# Mutating a helical minibinder against a DinB-like protein

The target is a bacterial DinB-like domain-containing protein, possibly a single domain of a longer chain.

Target sequence: MRELQQAGDDPWFLLKALSEAAGEVRRAFMGLDREALLRTGEGFDDAWCLLAIAVHLRDIEREMLGQFEAMLAFRDPAIPHVDMDTPPLHEGYLGEDEEEVLAEFHHLRQETSYLLWDISRREWERGGIHPYRGRITVLDLARDLYRHDLEHLWQVRRMADGLAKGRS

The starting minibinder, 86 residues long: MSSLRDQVEQILAGGATQLSLGRAFFQVRRQAKANGLSDEALRELLDNLDDPDRIFDILREFADDEDDREAIAELAALFREYNRRQ

Predicted complex (target, then binder):
Amino acid sequence: MRELQQAGDDPWFLLKALSEAAGEVRRAFMGLDREALLRTGEGFDDAWCLLAIAVHLRDIEREMLGQFEAMLAFRDPAIPHVDMDTPPLHEGYLGEDEEEVLAEFHHLRQETSYLLWDISRREWERGGIHPYRGRITVLDLARDLYRHDLEHLWQVRRMADGLAKGRS
Amino acid sequence: MSSLRDQVEQILAGGATQLSLGRAFFQVRRQAKANGLSDEALRELLDNLDDPDRIFDILREFADDEDDREAIAELAALFREYNRRQ
């Protein structure tokens, strides 16, 4: 168990990885017009469009930043379960501007990185209480965020590749 | 960048919740660290998070000016009230 997570146990490597992942997300959206962003995915992606993924990433980042801040300010605060695998429930996201959403995601990731680069090793072990997982640490939550980044980055790349092939 | 008072007021505009209070706390801590808060003093803060008066008294000494110091005192009162409700 410990050996499988050892690369993710180094907070400085994880922070670098988070920063790089956010950059890769932004790059993966480059050059896509609005029509492409609104096209529904296929197979396991059929509940998503690319715009929904961008909005989801921004919303999750905002929530996670708040959770990190709470865990660093309070003793073992309640950490609500965040549904990282469900697209936005309301079609209100269809009115959002993709460039503004992605810029906001990037800005929030910079704030998350700035926060976590500034904390001590002891603070990475501070906890919060998750309804299903019990006590989780700042490090655990940061690992969850990175896994989420990678999952959606691959999803975006897969969907964008499908669009490019369909366009040629 | 806006003043600490402006930042704290913006963060708390929607009300004093666990999330907004945590965010405001970290802005205060960031100013204190930029103004010389030591790692030892930070450790003392972290050991005493149940006592808002103690932690914010320490942080207030590192405020940029009196306006920020007053904002920190106001935030301490909100932390005390939030903790009392728990």

The site spans two target helices and the loops that follow them. One side is largely hydrophobic, with Ala70, Leu72, Ala73 and Phe74 flanked by Glu69 and Arg75. The other is charged, presenting Asp118, Arg122 and Glu123. The binder lays helices 2 and 3 across this surface, while helix 5 reaches target Phe74.

All structures and effects on binding described here are computed predictions, not laboratory measurements. Each mutant is made from the incumbent, the best design so far, and compared with it.

## F79V

F79V is predicted to be severely damaging. Binder Phe79, in helix 5, rests against target Phe74, and with valine there the binder cannot be placed reliably. A short, branched side chain probably cannot reach far enough to replace the ring. The starting design stays.

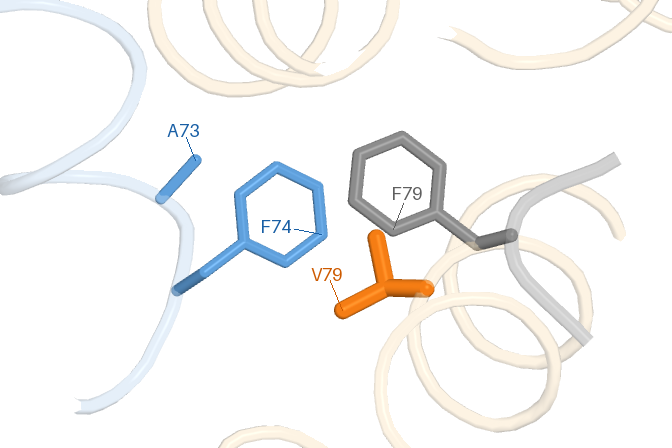
F79V beside target Ala73 and Phe74, with the old side chain gray, the new one orange and target residues blue. Here and below, any dashes link polar atoms that lie close in one sampled model; the text counts only contacts that most of the models share.

## F26M + R43E + R54E

The calculation favors F26M + R43E + R54E, which becomes the incumbent. In helix 2, binder Met26 keeps the phenylalanine's contacts with target Leu72 and Leu115 and adds Glu69. In helix 3, binder Arg43 sits near the similarly charged target Arg122, whereas Glu43 lies against that arginine and hydrogen bonds to target Ser120. Binder position 54 has no lasting contact either way. Relief of repulsion is a plausible reason for the gain, though no mutation is isolated.

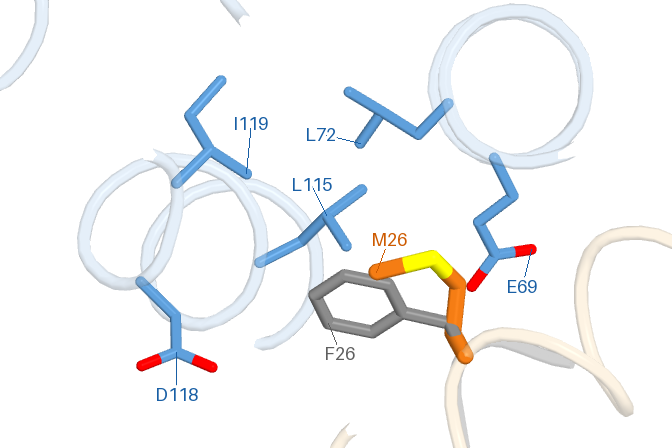
F26M among target Glu69, Leu72, Leu115, Asp118 and Ile119.

## R23Y + D50L + F79I

With R23Y + D50L + F79I, the modelled interface deteriorates sharply. The mutations remove the charges that pair binder Arg23 with target Glu69 and binder Asp50 with target Arg75, along with the ring facing target Phe74. No convincing complex emerges, and any of these losses could be responsible.

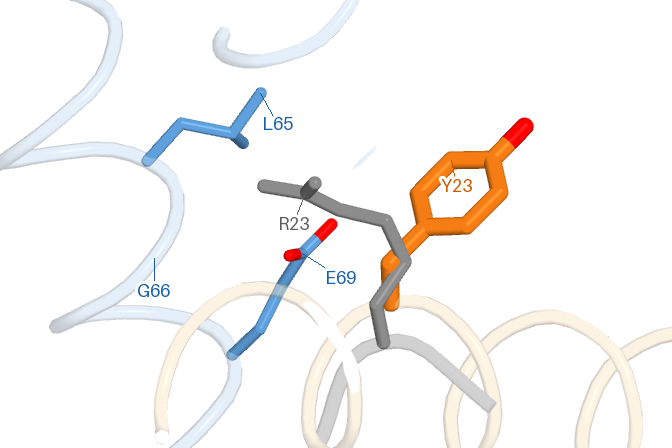
R23Y near target Leu65, Gly66 and Glu69.

## Q18L

Q18L is disfavored by the calculation. Binder Gln18, in helix 2, touches target Ala70 and Phe74 and hydrogen bonds to the backbone of Ala78. Leucine keeps the nonpolar contacts and adds target Pro77, but cannot make the bond. The polar attachment seems to be worth more than the extra hydrophobic surface.

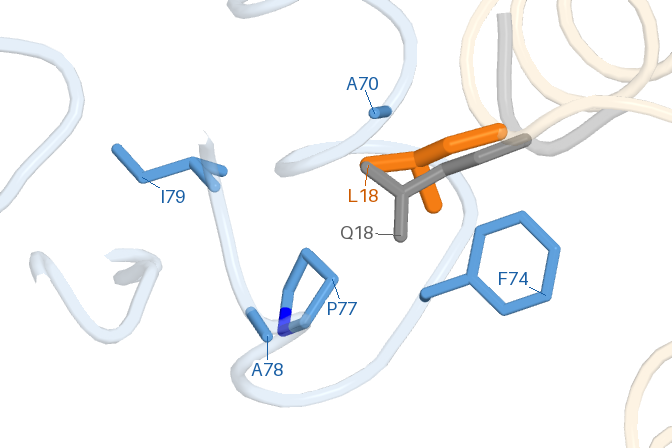
Q18L with target Ala70, Phe74, Pro77, Ala78 and Ile79.

## R23E + L46M + F79Q

R23E + L46M + F79Q is predicted to be highly damaging, leaving no dependable binding mode. Reversing the charge of binder Arg23 would set an acid against its partner, target Glu69, and glutamine at binder position 79 again removes the aromatic ring. Binder Leu46 only grazes the target, and the methionine's effect cannot be separated from the others.

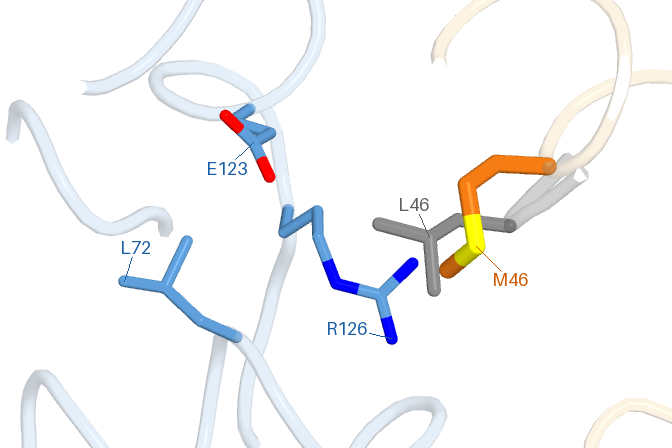
L46M near target Leu72, Glu123 and Arg126.

## L21F

The calculation strongly disfavors L21F. Binder Leu21, in helix 2, sits against target Phe74, and the mutant finds no well-defined position on the target. Both side chains are hydrophobic, so the likely problem is shape: the larger, stiffer ring may crowd the space that Phe74 occupies.

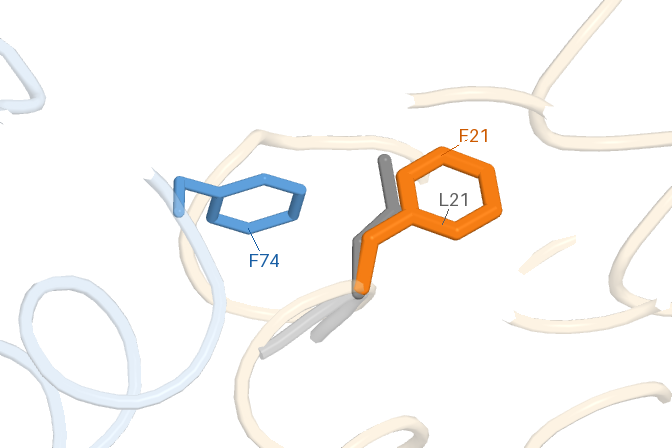
L21F beside target Phe74.

## M26H + K33P + N83H

M26H + K33P + N83H is also heavily disfavored, and its docking is uncertain. Binder Met26 covers target Leu72 and Leu115, a patch that should suit the more polar histidine less well. Proline removes binder Lys33's salt bridge to target Asp118 and may distort helix 2. Binder Asn83 only brushes target Phe74, so the contacts say little about that mutation.

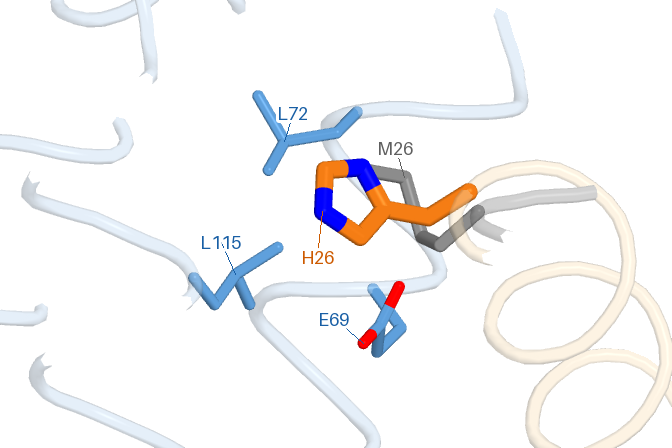
M26H with target Glu69, Leu72 and Leu115.

## R23Q + E43R + D50Y

The modelled interface deteriorates with R23Q + E43R + D50Y. Binder Gln23 and Tyr50 still touch target Glu69 and Arg75, respectively, but the salt bridges are gone. Binder Arg43 contacts target Ser120 without the glutamate's hydrogen bond. Together they suggest that contact alone does not replace matched charges.

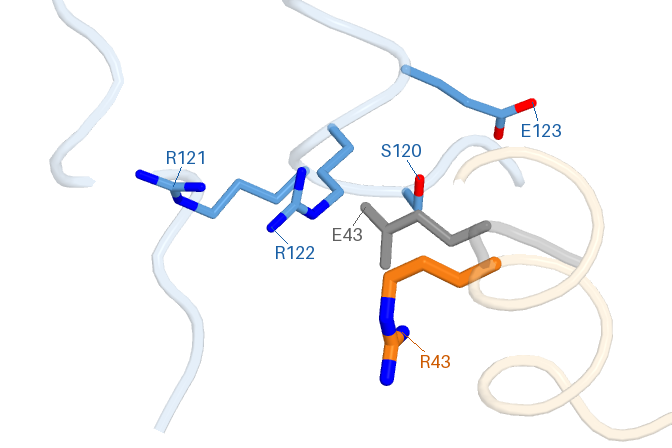
E43R beside target Ser120, Arg121, Arg122 and Glu123.

## L46R

L46R is predicted to be strongly advantageous and is carried forward. Where binder Leu46 hardly reaches the target from helix 3, arginine hydrogen bonds to the backbone of target Leu72 and Ala73, and its own backbone bonds to target Arg75. Carbonyls near the end of a helix are good partners for a guanidinium group, which may explain the gain.

Elsewhere, binder Arg29 gains a salt bridge to target Asp118. The improvement comes despite the like charge of target Arg126 near the new arginine and the loss of binder Asp50's salt bridge to target Arg75.

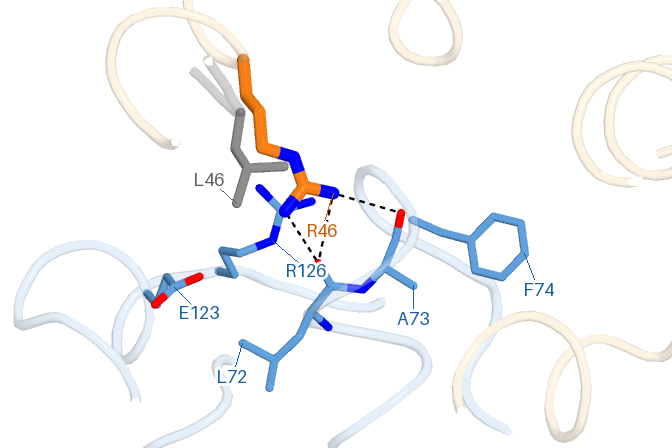
L46R among target Leu72, Ala73, Phe74, Glu123 and Arg126.

## G22H + R29D + D39T

Against the new incumbent, G22H + R29D + D39T is strongly disfavored, with no trustworthy placement. Binder Gly22 skims target Glu69, Ala73 and Phe74, where histidine may not fit. Aspartate in place of binder Arg29 would face that residue's acidic partners, target Asp118 and Glu123. Any effect of replacing binder Asp39, beside target Ser120, is obscured.

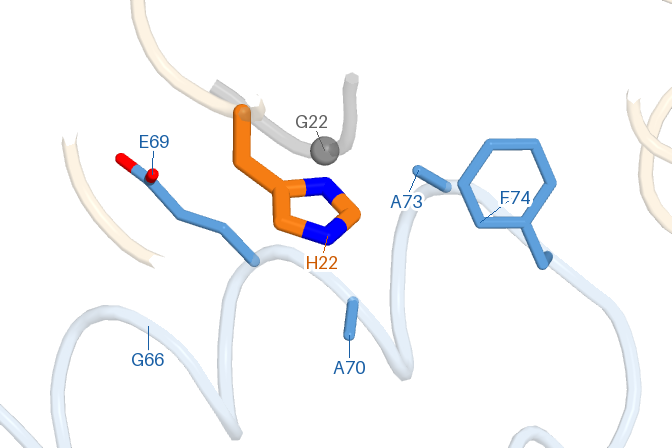
G22H near target Gly66, Glu69, Ala70, Ala73 and Phe74.

## Q18N + E44R + P52R

Q18N + E44R + P52R makes the modelled interface much worse. The shorter binder Asn18 still touches target Phe74 but misses Ala70 and the Ala78 backbone. Reversing binder Glu44 breaks its salt bridge with target Arg122. At binder position 52, arginine trades proline's contact with target Arg75 for a hydrogen bond to the target Ala73 backbone, apparently too little to compensate.

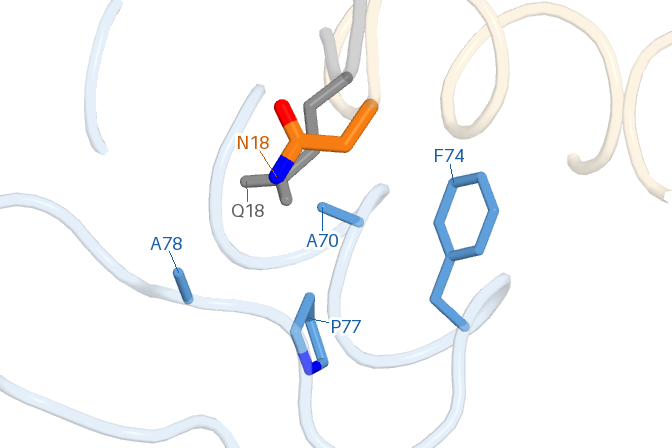
Q18N with target Ala70, Phe74, Pro77 and Ala78.

## G22A + D39N + A73D

The modelled interface improves with G22A + D39N + A73D, and all three mutations join the incumbent. Binder Ala22 makes firmer contact with target Glu69 than glycine does, and may also steady helix 2. Binder Asn39 removes a negative charge near target Glu123 and hydrogen bonds to the side chain and backbone of target Asp118. The binder's own position 73, in helix 5, makes no consistent contact before or after. The credit cannot be divided among them.

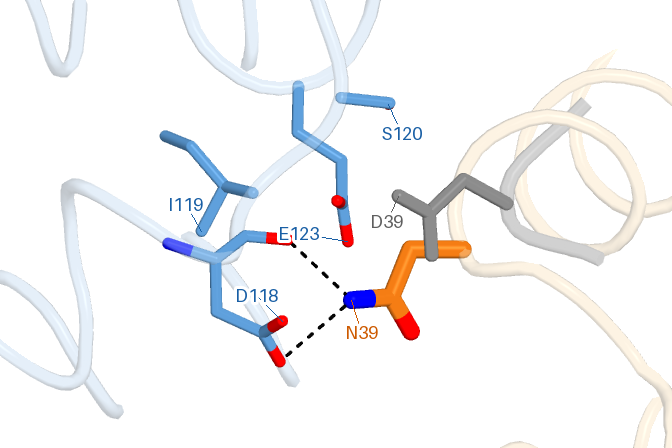
D39N beside target Asp118, Ile119, Ser120 and Glu123.

## R46M

R46M is predicted to be damaging. Binder Met46 retains the main-chain hydrogen bond to target Arg75, but its side chain has no donor for the carbonyls of target Leu72 and Ala73. This single mutation supports the idea that arginine's polar tip matters, beyond simply having a long side chain.

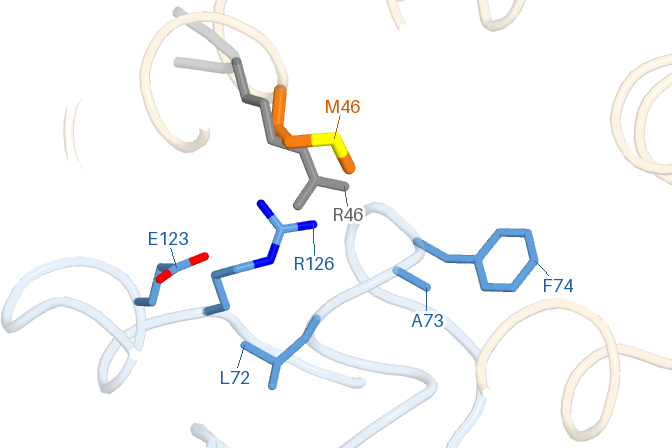
R46M among target Leu72, Ala73, Phe74, Glu123 and Arg126.

## L21P + E40Q + E44D

L21P + E40Q + E44D is disfavored by a wide margin. Binder Pro21 all but loses the leucine's contact with target Phe74, and binder Gln18 comes away from target Ala70, Phe74 and Ala78, as might happen if proline disturbed helix 2. Binder Gln40 has less contact than glutamate with target Ser120 and Arg122. Binder Asp44 turns a simple contact with that arginine into a salt bridge, without rescuing the mutant.

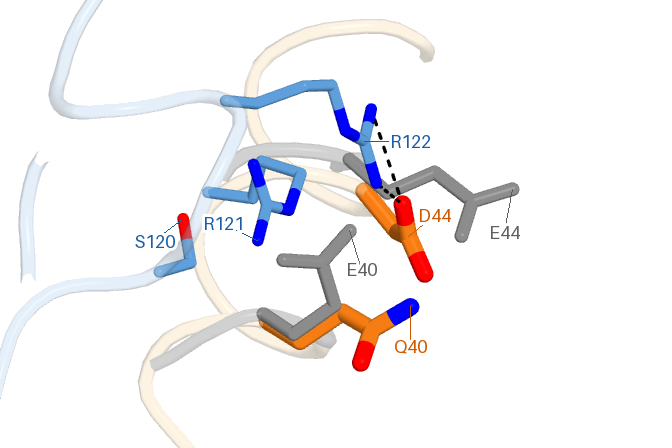
E40Q and E44D near target Ser120, Arg121 and Arg122.

## R46Q + P52L + N83V

The calculation disfavors R46Q + P52L + N83V. Binder Gln46 keeps the hydrogen bond to the target Leu72 backbone but not that to Ala73, so it only partly imitates arginine. Binder Leu52 loses proline's contact with target Arg75, and binder Val83 scarcely meets target Phe74, which the incumbent's asparagine lies against. Each loss may contribute.

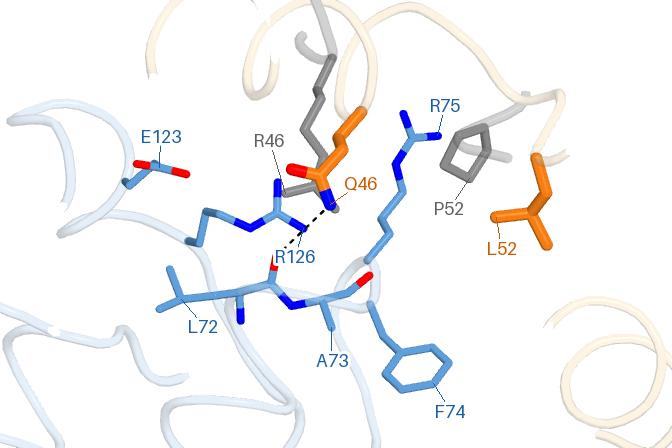
R46Q and P52L with target Leu72, Ala73, Phe74, Arg75, Glu123 and Arg126.

## F25W + E43D + D47E

With F25W + E43D + D47E, the modelled interface deteriorates greatly. Binder Trp25 touches target Ala73 as phenylalanine does, but binder Gln18 loses target Ala70 and Ala78, perhaps because the bulkier ring shifts helix 2. Binder Asp43 gives up the glutamate's salt bridge to target Arg126 while staying near the acidic Glu123. At binder position 47, glutamate abandons the aspartate's partner, target Arg122, for Arg75 and Arg126.

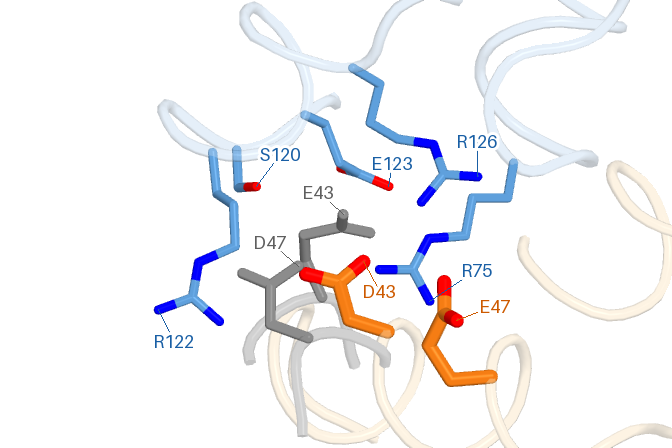
E43D and D47E among target Arg75, Ser120, Arg122, Glu123 and Arg126.

## E43D

E43D alone is predicted to be tolerated, making no clear difference, and the incumbent stays. Binder Asp43 loses the salt bridge to target Arg126, but remains against Arg122 and hydrogen bonds to Ser120. The previous mutant's decline therefore probably comes from F25W, D47E or the mutations acting in combination.

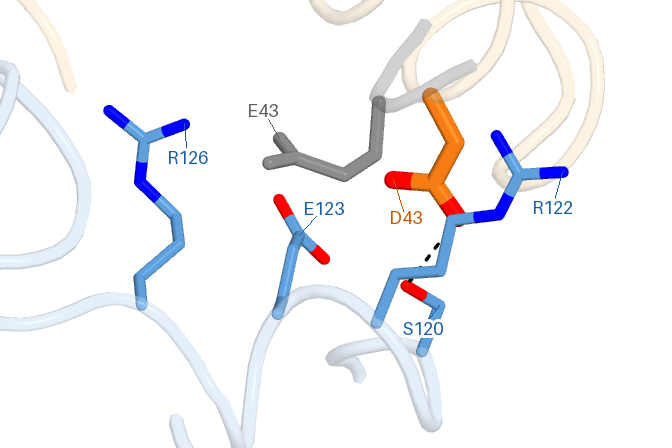
E43D beside target Ser120, Arg122, Glu123 and Arg126.

## The final design and what the target wants

The best design carries G22A + F26M + D39N + R43E + L46R + R54E + A73D. The calculation favors it greatly over the start and predicts its interface with confidence.

Final sequence: MSSLRDQVEQILAGGATQLSLARAFMQVRRQAKANGLSNEALEELRDNLDDPDEIFDILREFADDEDDREAIDELAALFREYNRRQ

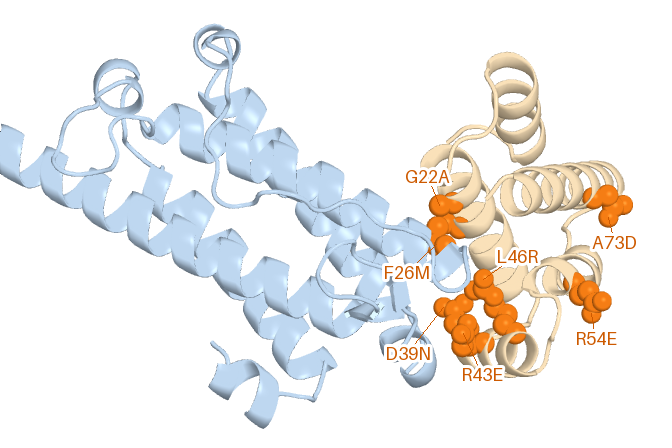
The final complex, with the target pale blue, the binder pale orange and side chains that differ from the start as orange spheres.

The predictions favor a binder that surrounds target Phe74 with closely fitted side chains: leucine at 21 and phenylalanine at 79, accompanied by Tyr82 and Asn83. They also favor hydrogen bonds to the neighboring target backbone, from binder Gln18 to target Ala78 and from binder Arg46 to target Leu72 and Ala73. Single mutations support the choices at 18, 21, 46 and 79.

The remaining preferences are less certain because they rest mostly on combined mutations. On binder helix 2, the favored designs have a small Ala22, hydrophobic Phe25 and Met26, and positive charges at 23, 29 and 33 facing the target's acids. On helix 3, they have a neutral amide at 39 for target Asp118 and acids around target Arg122, with either glutamate or aspartate serving at 43.

The calculations argue against enlarging binder Leu21, shrinking Phe79, or making position 18 or 46 nonpolar. More tentatively, they discourage proline in helix 2, extra bulk at 22 or 25, and reversing any charge that forms a salt bridge with the target.